# Nanobody mutations against a RelE/StbE family toxin

The target is a bacterial addiction module toxin of the RelE/StbE family.

Target sequence: MVRINWTDQAVYDLKEIADFISKDSVKYARFQVKRLKTRTDILKTNPFSGQNTDFFNDKTIRQLTEGSYIIIYKIINESRIDILTVHHTARNLNKRNLGL

Starting nanobody, numbered sequentially along the chain: QVQLQESGGGLVQAGGSLRLSCAASEHIPNLLLAGWFRQAPGKEREFVAAIIVGADTTYYADSVKGRFTISRDNAKRTQYLQMSSLKPEDTAVYYCAALAGMGKITSSTSYSYWGQGTQVTVSS

Structure prediction before any mutation:
């Protein structure tokens, strides 16, 4: 059984995302946080389903896309995955769309 | 504004040890890597070491493997570089750095946050 561990950085990133959205809609902030958390459930059964990144020369560091967000994770071992960070994609023309 | 501040540099005899510290003034959004680079006079800034924030995964330049150890205390937002078996060629200004988002571990252009640097001088 693979455990999903959210690092302190990833929790902070979710809080930043929720705080930003809550300025307009608390309901949508909760929905978005739930979507991001739920997106990682596939990793419990398919740890390698995320896209590999060549930046690290390390096949255990991978990413999932959910809407405008990227979830970066590391496969620690057969029983543990760490969610390292969650950030907004650079698809917006304005860099002010931070990885809140 | 996030500021990175190095400390612990100085003059040391060859074969000696130093421990560098680098503290962030506040939390860095999307922080993925905490790293160290160095630059000797007349040379380009080069990668030394990096650690994935929140994990024990580390990366080292070949020139320092086995002699340097990077670590991080996430609660203090502080990264460390323990330098042992120092050689005169380790003489450089050492910079701490942080990579937010994604980027190449050894490429200085991938790191968005930098300290001002601390001098390490290794005498023979």
């Amino acid at each position: 059984m693979v455990r999903i561990n959210w690092t302190d950085q990833a929790v902070y990133d979710l809080k930043e995302i929720a705080d930003f959205i809550s300025k307009d809609s608390v309901k949508y902030a909760r929905f978005q946080v739930k979507r991001l958390k739920t997106r990682t459930d596939i990793l419990k059964t398919n740890p390698f389903s995320g896209q590999n990144t060549d930046f690290f020369n390390d096949k255990t560091i991978r990413q999932l896309t959910e809407g405008s967000y990227i979830i970066i994770y590391k496969i620690i071992n057969e029983s543990r995955i760490d969610i390292l960070t969650v950030h907004h994609t650079a698809r917006n023309l304005n860099k002010r769309n931070l990885g809140l | 504004q996030v500021q990175l501040q190095e400390s612990g540099g100085g003059l040391v005899q060859a074969g000696g040890s130093l421990r560098l510290s680098c503290a962030a003034s506040e939390h860095i959004p999307n922080l993925l890597l905490a790293g160290w680079f160095r630059q000797a006079p007349g040379k380009e800034r080069e990668f030394v070491a990096a650690i994935i924030v929140g994990a024990d995964t580390t990366y080292y330049a070949d020139s320092v493997k086995g002699r340097f150890t990077i670590s991080r205390d996430n609660a203090k937002r502080t990264q460390y570089l323990q330098m042992s078996s120092l050689k005169p060629e380790d003489t450089a200004v050492y910079y701490c750095a942080a990579l937010a988002g994604m980027g190449k571990i050894t490429s200085s252009t991938s790191y968005s946050y930098w300290g001002q640097g601390t001098q390490v001088t290794v005498s023979s």

All structures and binding effects here are predictions from modelled interfaces, not measurements.

## I52W

Introducing I52W into the binder sharply decreases its predicted affinity. In CDR2, Ile52 rests against Ile61 and Leu84 on the target's strands. Tryptophan yields no reliable pose, so its contacts are unknown, but the ring may be too bulky for this hydrophobic spot.

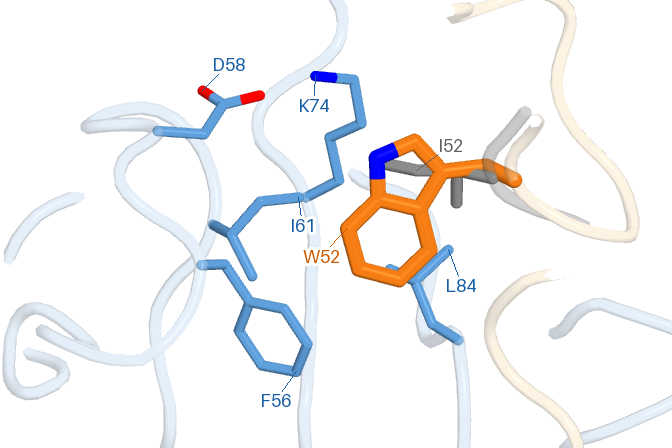
I52W near target Phe56, Ile61 and Leu84, with the old side chain gray, the new one orange and target residues blue. The close-ups each come from a single predicted structure, whose polar contacts are dashed; the discussion ignores those that don't recur across predictions.

## I105Y

With I105Y, modelled affinity improves. Both side chains at this CDR3 position meet Phe56 in a target loop, and an aromatic ring probably makes the better partner for it. The gain comes even though binder Met102 loses contact with target Thr53. This variant becomes the parent.

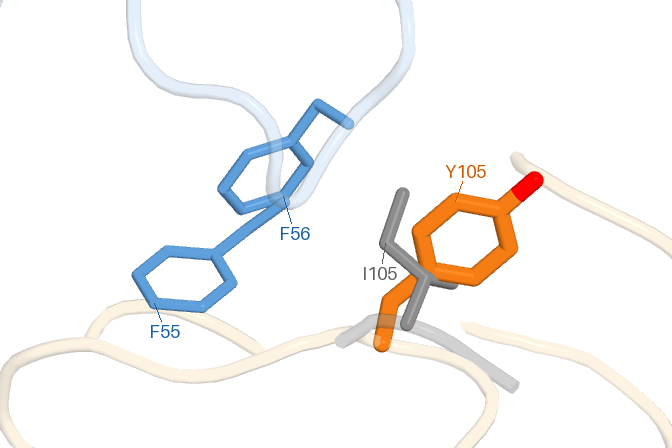
I105Y beside target Phe55 and Phe56.

## L33P

With L33P, expect affinity to drop steeply. This CDR1 position still touches target Phe56, but the pose shifts. Binder Ile52 trades target Leu84 for Phe56, and binder Tyr59 gains a hydrogen bond to the Phe56 backbone. Proline's short reach and constrained backbone may both unsettle the fit.

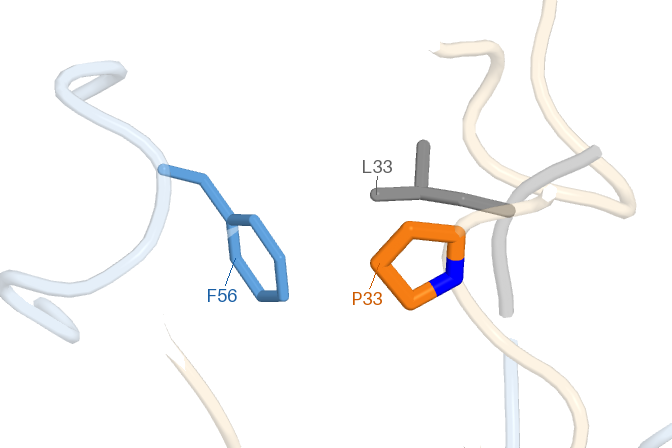
L33P beside target Phe56.

## M102S

The complex bearing M102S is predicted to be looser than the parent's. In CDR3, Met102 spans target Phe55 and Ile72, whereas serine keeps only Phe55. A short polar side chain presumably cannot cover this greasy surface, even with binder Ile52 newly touching target Phe56.

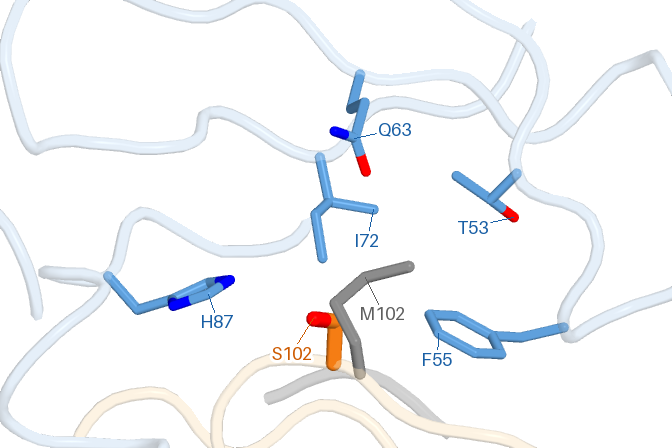
M102S with target Phe55, Gln63 and Ile72.

## P29T

The model says P29T likely has no real effect on binding. Pro29 in CDR1 only grazes Gln9, Tyr12 and Asp13 on the target's helix, and threonine grazes these plus Glu16. Binder Asn30 loses its hydrogen bond to the target's Val86 backbone at no evident net cost. The parent keeps proline.

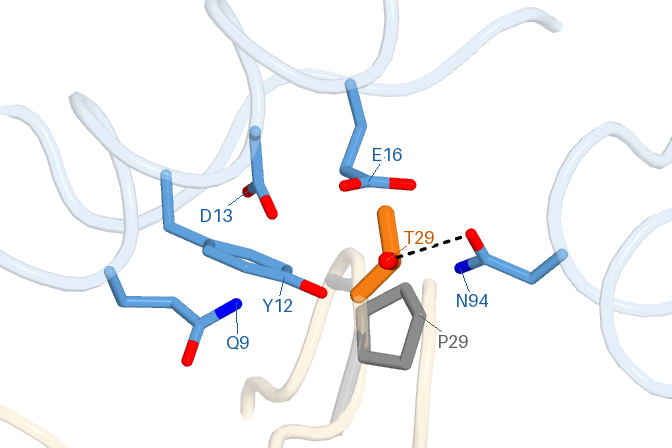
P29T near target Gln9, Tyr12, Asp13 and Glu16.

## Y59R

Introducing Y59R lowers predicted affinity. Tyr59 in CDR2 lies against target Phe56, and arginine keeps that contact while adding a hydrogen bond to its backbone. However, binder Leu32 moves from Phe56 to target Phe55, while binder Ile52 and Thr57 pick up Phe56. The new bond apparently does not repay the lost ring and reshuffled packing.

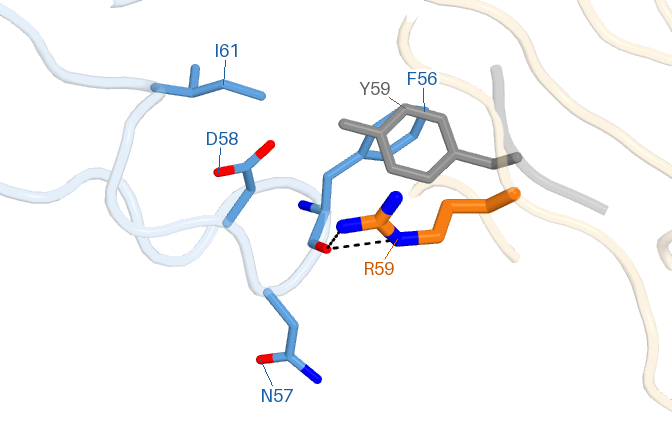
Y59R near target Phe56 and Asp58.

## Y105N

For Y105N, computed affinity worsens. Tyrosine sits against target Phe56, but asparagine finds no lasting partner and the nanobody takes a different pose. A small amide seems a poor substitute for a broad nonpolar face.

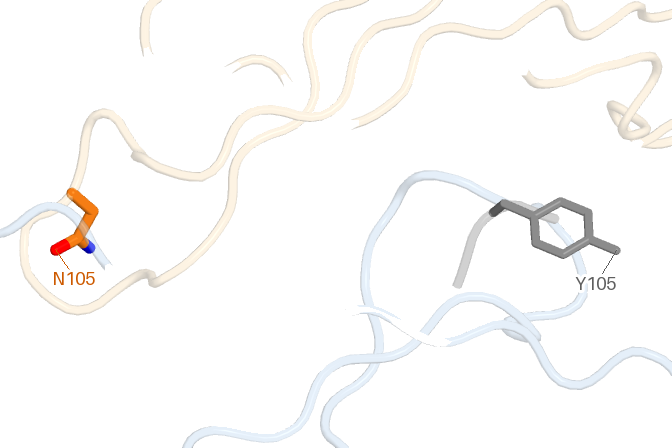
Y105N, with the old binder overlaid on the new pose and no target residue close enough to draw.

## N30G

With N30G, affinity is expected to rise substantially. Asn30 in CDR1 hydrogen-bonds through its backbone to target Asp13, bonds to the target's Val86 backbone and leans on target His87. Glycine gives up the last two, keeps Asp13 and adds a backbone hydrogen bond to target Thr85.

Binder Leu32 now also reaches Thr85, and binder Met102 reaches target Gln63. Removing the side chain probably lets the loop settle closer to the target's strand. This variant is the new parent, carrying I105Y + N30G.

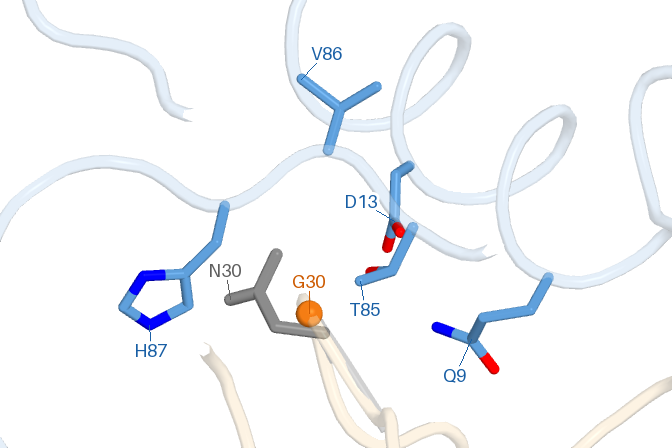
N30G with target Asp13, Thr85, Val86 and His87.

## Y113D

The modelled complex with Y113D is about as tight as the parent's. Tyr113 in CDR3 has no persistent target contact, while aspartate forms a salt bridge with target Lys95. An exposed ion pair may barely repay the water it displaces. The mutation is not kept.

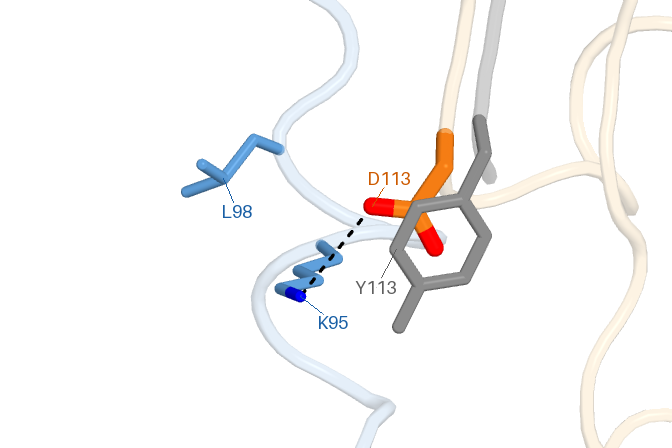
Y113D near target Lys95 and Leu98.

## Y113S

According to the model, Y113S leaves binding much the same. Neither tyrosine nor serine holds on to the target, which suggests the ring contributes little here. Tyr113 stays.

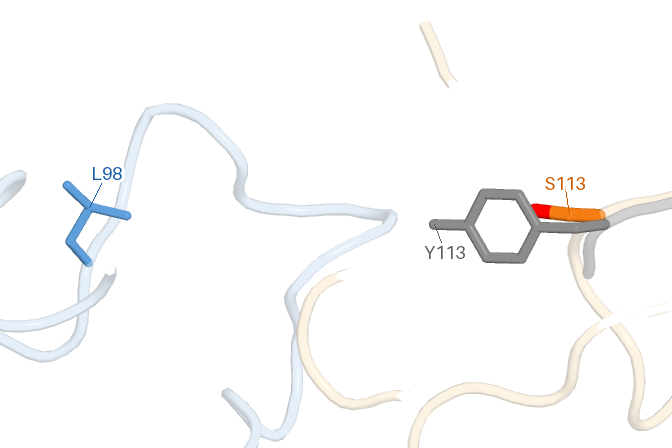
Y113S near target Leu98.

## L31R

Introducing L31R leaves predicted affinity essentially unchanged. Leu31 in CDR1 rests on target Gln9, whereas arginine only brushes Gln9 and target Thr85. The leucine contact appears dispensable, but the charge brings no benefit, so the parent stands.

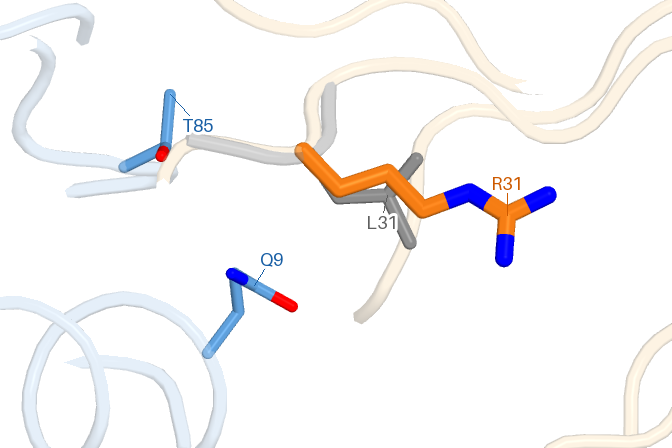
L31R near target Gln9 and Thr85.

## T106S

With T106S, computed affinity is maintained. Neither residue at this CDR3 position engages the target consistently, so losing a methyl group plausibly matters little. The parent retains threonine.

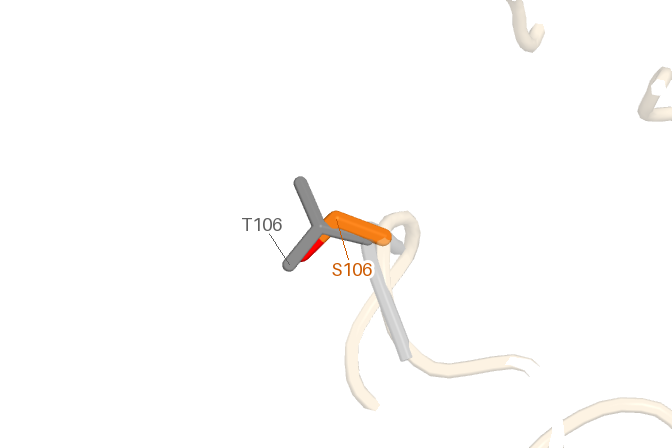
T106S, with no target residue close enough to draw.

## L33A

With L33A, expect affinity to decrease. Alanine still touches target Phe56, but binder Ile52 again leaves target Leu84 for Phe56, as it does with proline. Both results suggest that leucine's bulk fills space beside Phe56 and keeps Ile52 in place.

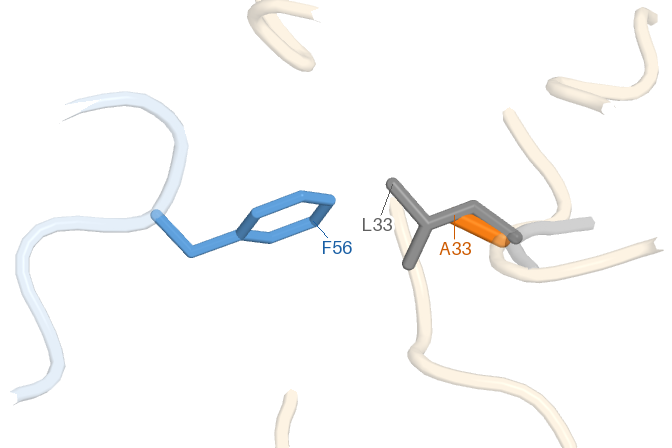
L33A beside target Phe56.

## S110N

The complex bearing S110N is predicted to be about as stable as the parent's. This CDR3 position makes no dependable target contact with either polar side chain, and the mutation is not carried forward.

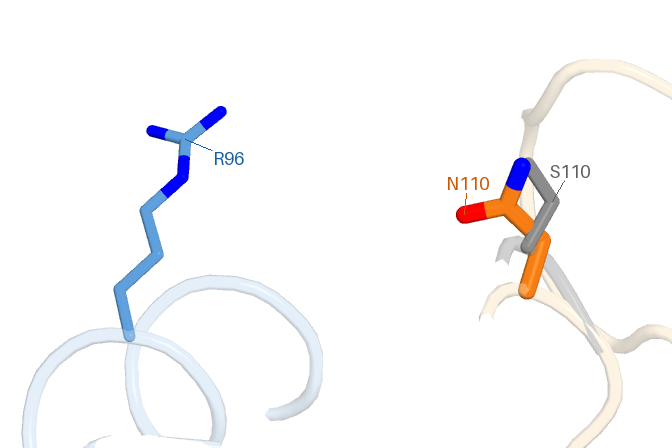
S110N near target Arg96.

## G30H

The model says G30H greatly diminishes binding. Histidine keeps the backbone hydrogen bond to target Asp13, adds a side-chain bond to it, lies against Asp13 and target His87, and bonds to the target's Val86 backbone.

Yet glycine's bond to target Thr85 disappears, as do the contacts of binder Leu32 with Thr85 and binder Met102 with target Gln63. This resembles the asparagine arrangement, suggesting that both side chains prop the loop away from a better fit despite their own contacts.

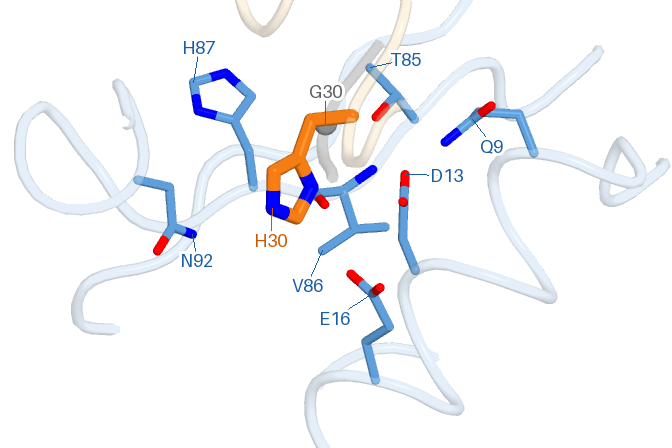
G30H with target Asp13, Thr85, Val86 and His87.

## Y105L

Introducing Y105L reduces predicted affinity. Leucine preserves the contact with target Phe56, but binder Met102 loses target Gln63. Since isoleucine, asparagine and leucine all trail tyrosine, the flat aromatic ring probably offers something that hydrophobicity alone does not.

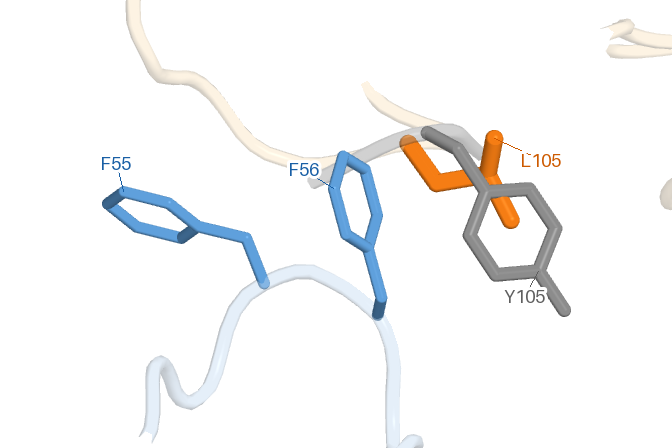
Y105L beside target Phe55 and Phe56.

## L31N

For L31N, modelled affinity holds roughly steady. Asparagine only skims target Gln9 and Thr85, giving up leucine's firmer contact with Gln9. Binder Val53 picks up Gln9, while binder Ile52 loses target Ile61. As with arginine, the position appears tolerant, and leucine stays.

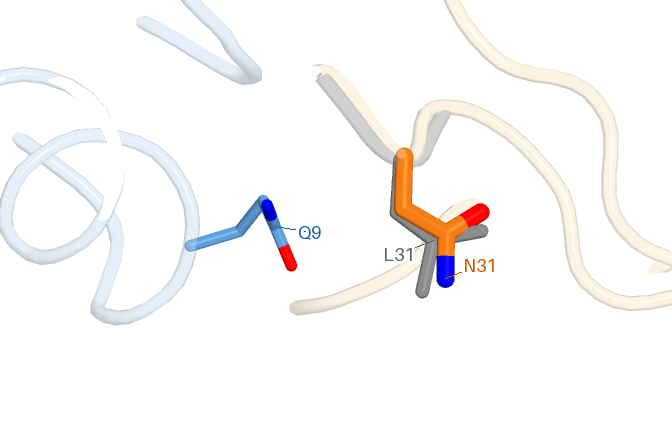
L31N near target Gln9.

## The resulting design

The best design carries N30G + I105Y. Its interface is modelled with confidence, and its predicted binding is far stronger than the starting nanobody's.

Final sequence: QVQLQESGGGLVQAGGSLRLSCAASEHIPGLLLAGWFRQAPGKEREFVAAIIVGADTTYYADSVKGRFTISRDNAKRTQYLQMSSLKPEDTAVYYCAALAGMGKYTSSTSYSYWGQGTQVTVSS

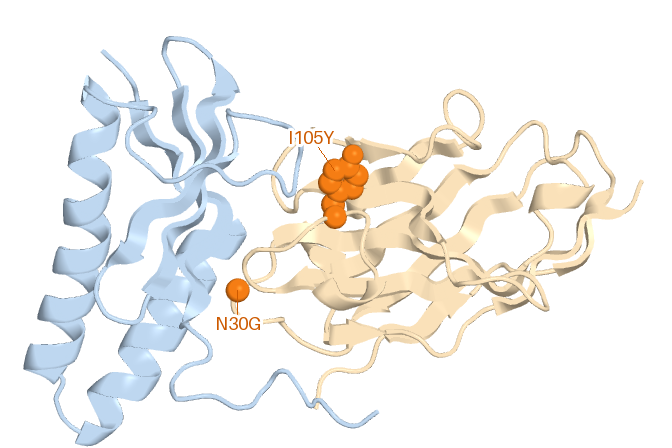
The whole final complex, with the target pale blue, the binder pale orange and the changed side chains at positions 30 and 105 as orange spheres.

## What this target wants from a binder

The predictions favor close nonpolar packing around target Phe55 and Phe56 and the adjoining Ile61, Ile72 and Leu84. On the binder, that means aromatic Tyr59 and Tyr105 and a full-sized Leu33 against Phe56, a long hydrophobic Met102 reaching Phe55 and Ile72, and a moderately sized Ile52 against Ile61 and Leu84. Binder Leu32 also sits in this cluster, though no variant tests it.

Along the target's helix and neighboring strand, the models favor backbone hydrogen bonds, from binder Ile28 to target Gln9 and from binder Gly30 to target Asp13 and Thr85. Glycine at 30 gives the largest predicted gain, while binder positions 29, 31, 106, 110 and 113 tolerate the substitutions tried without improving.

The predictions argue against asparagine or histidine at binder position 30, tryptophan at 52, proline or alanine at 33, serine at 102, and nonaromatic replacements at 59 or 105. They give no reason to trade snug packing for an extra hydrogen bond or salt bridge.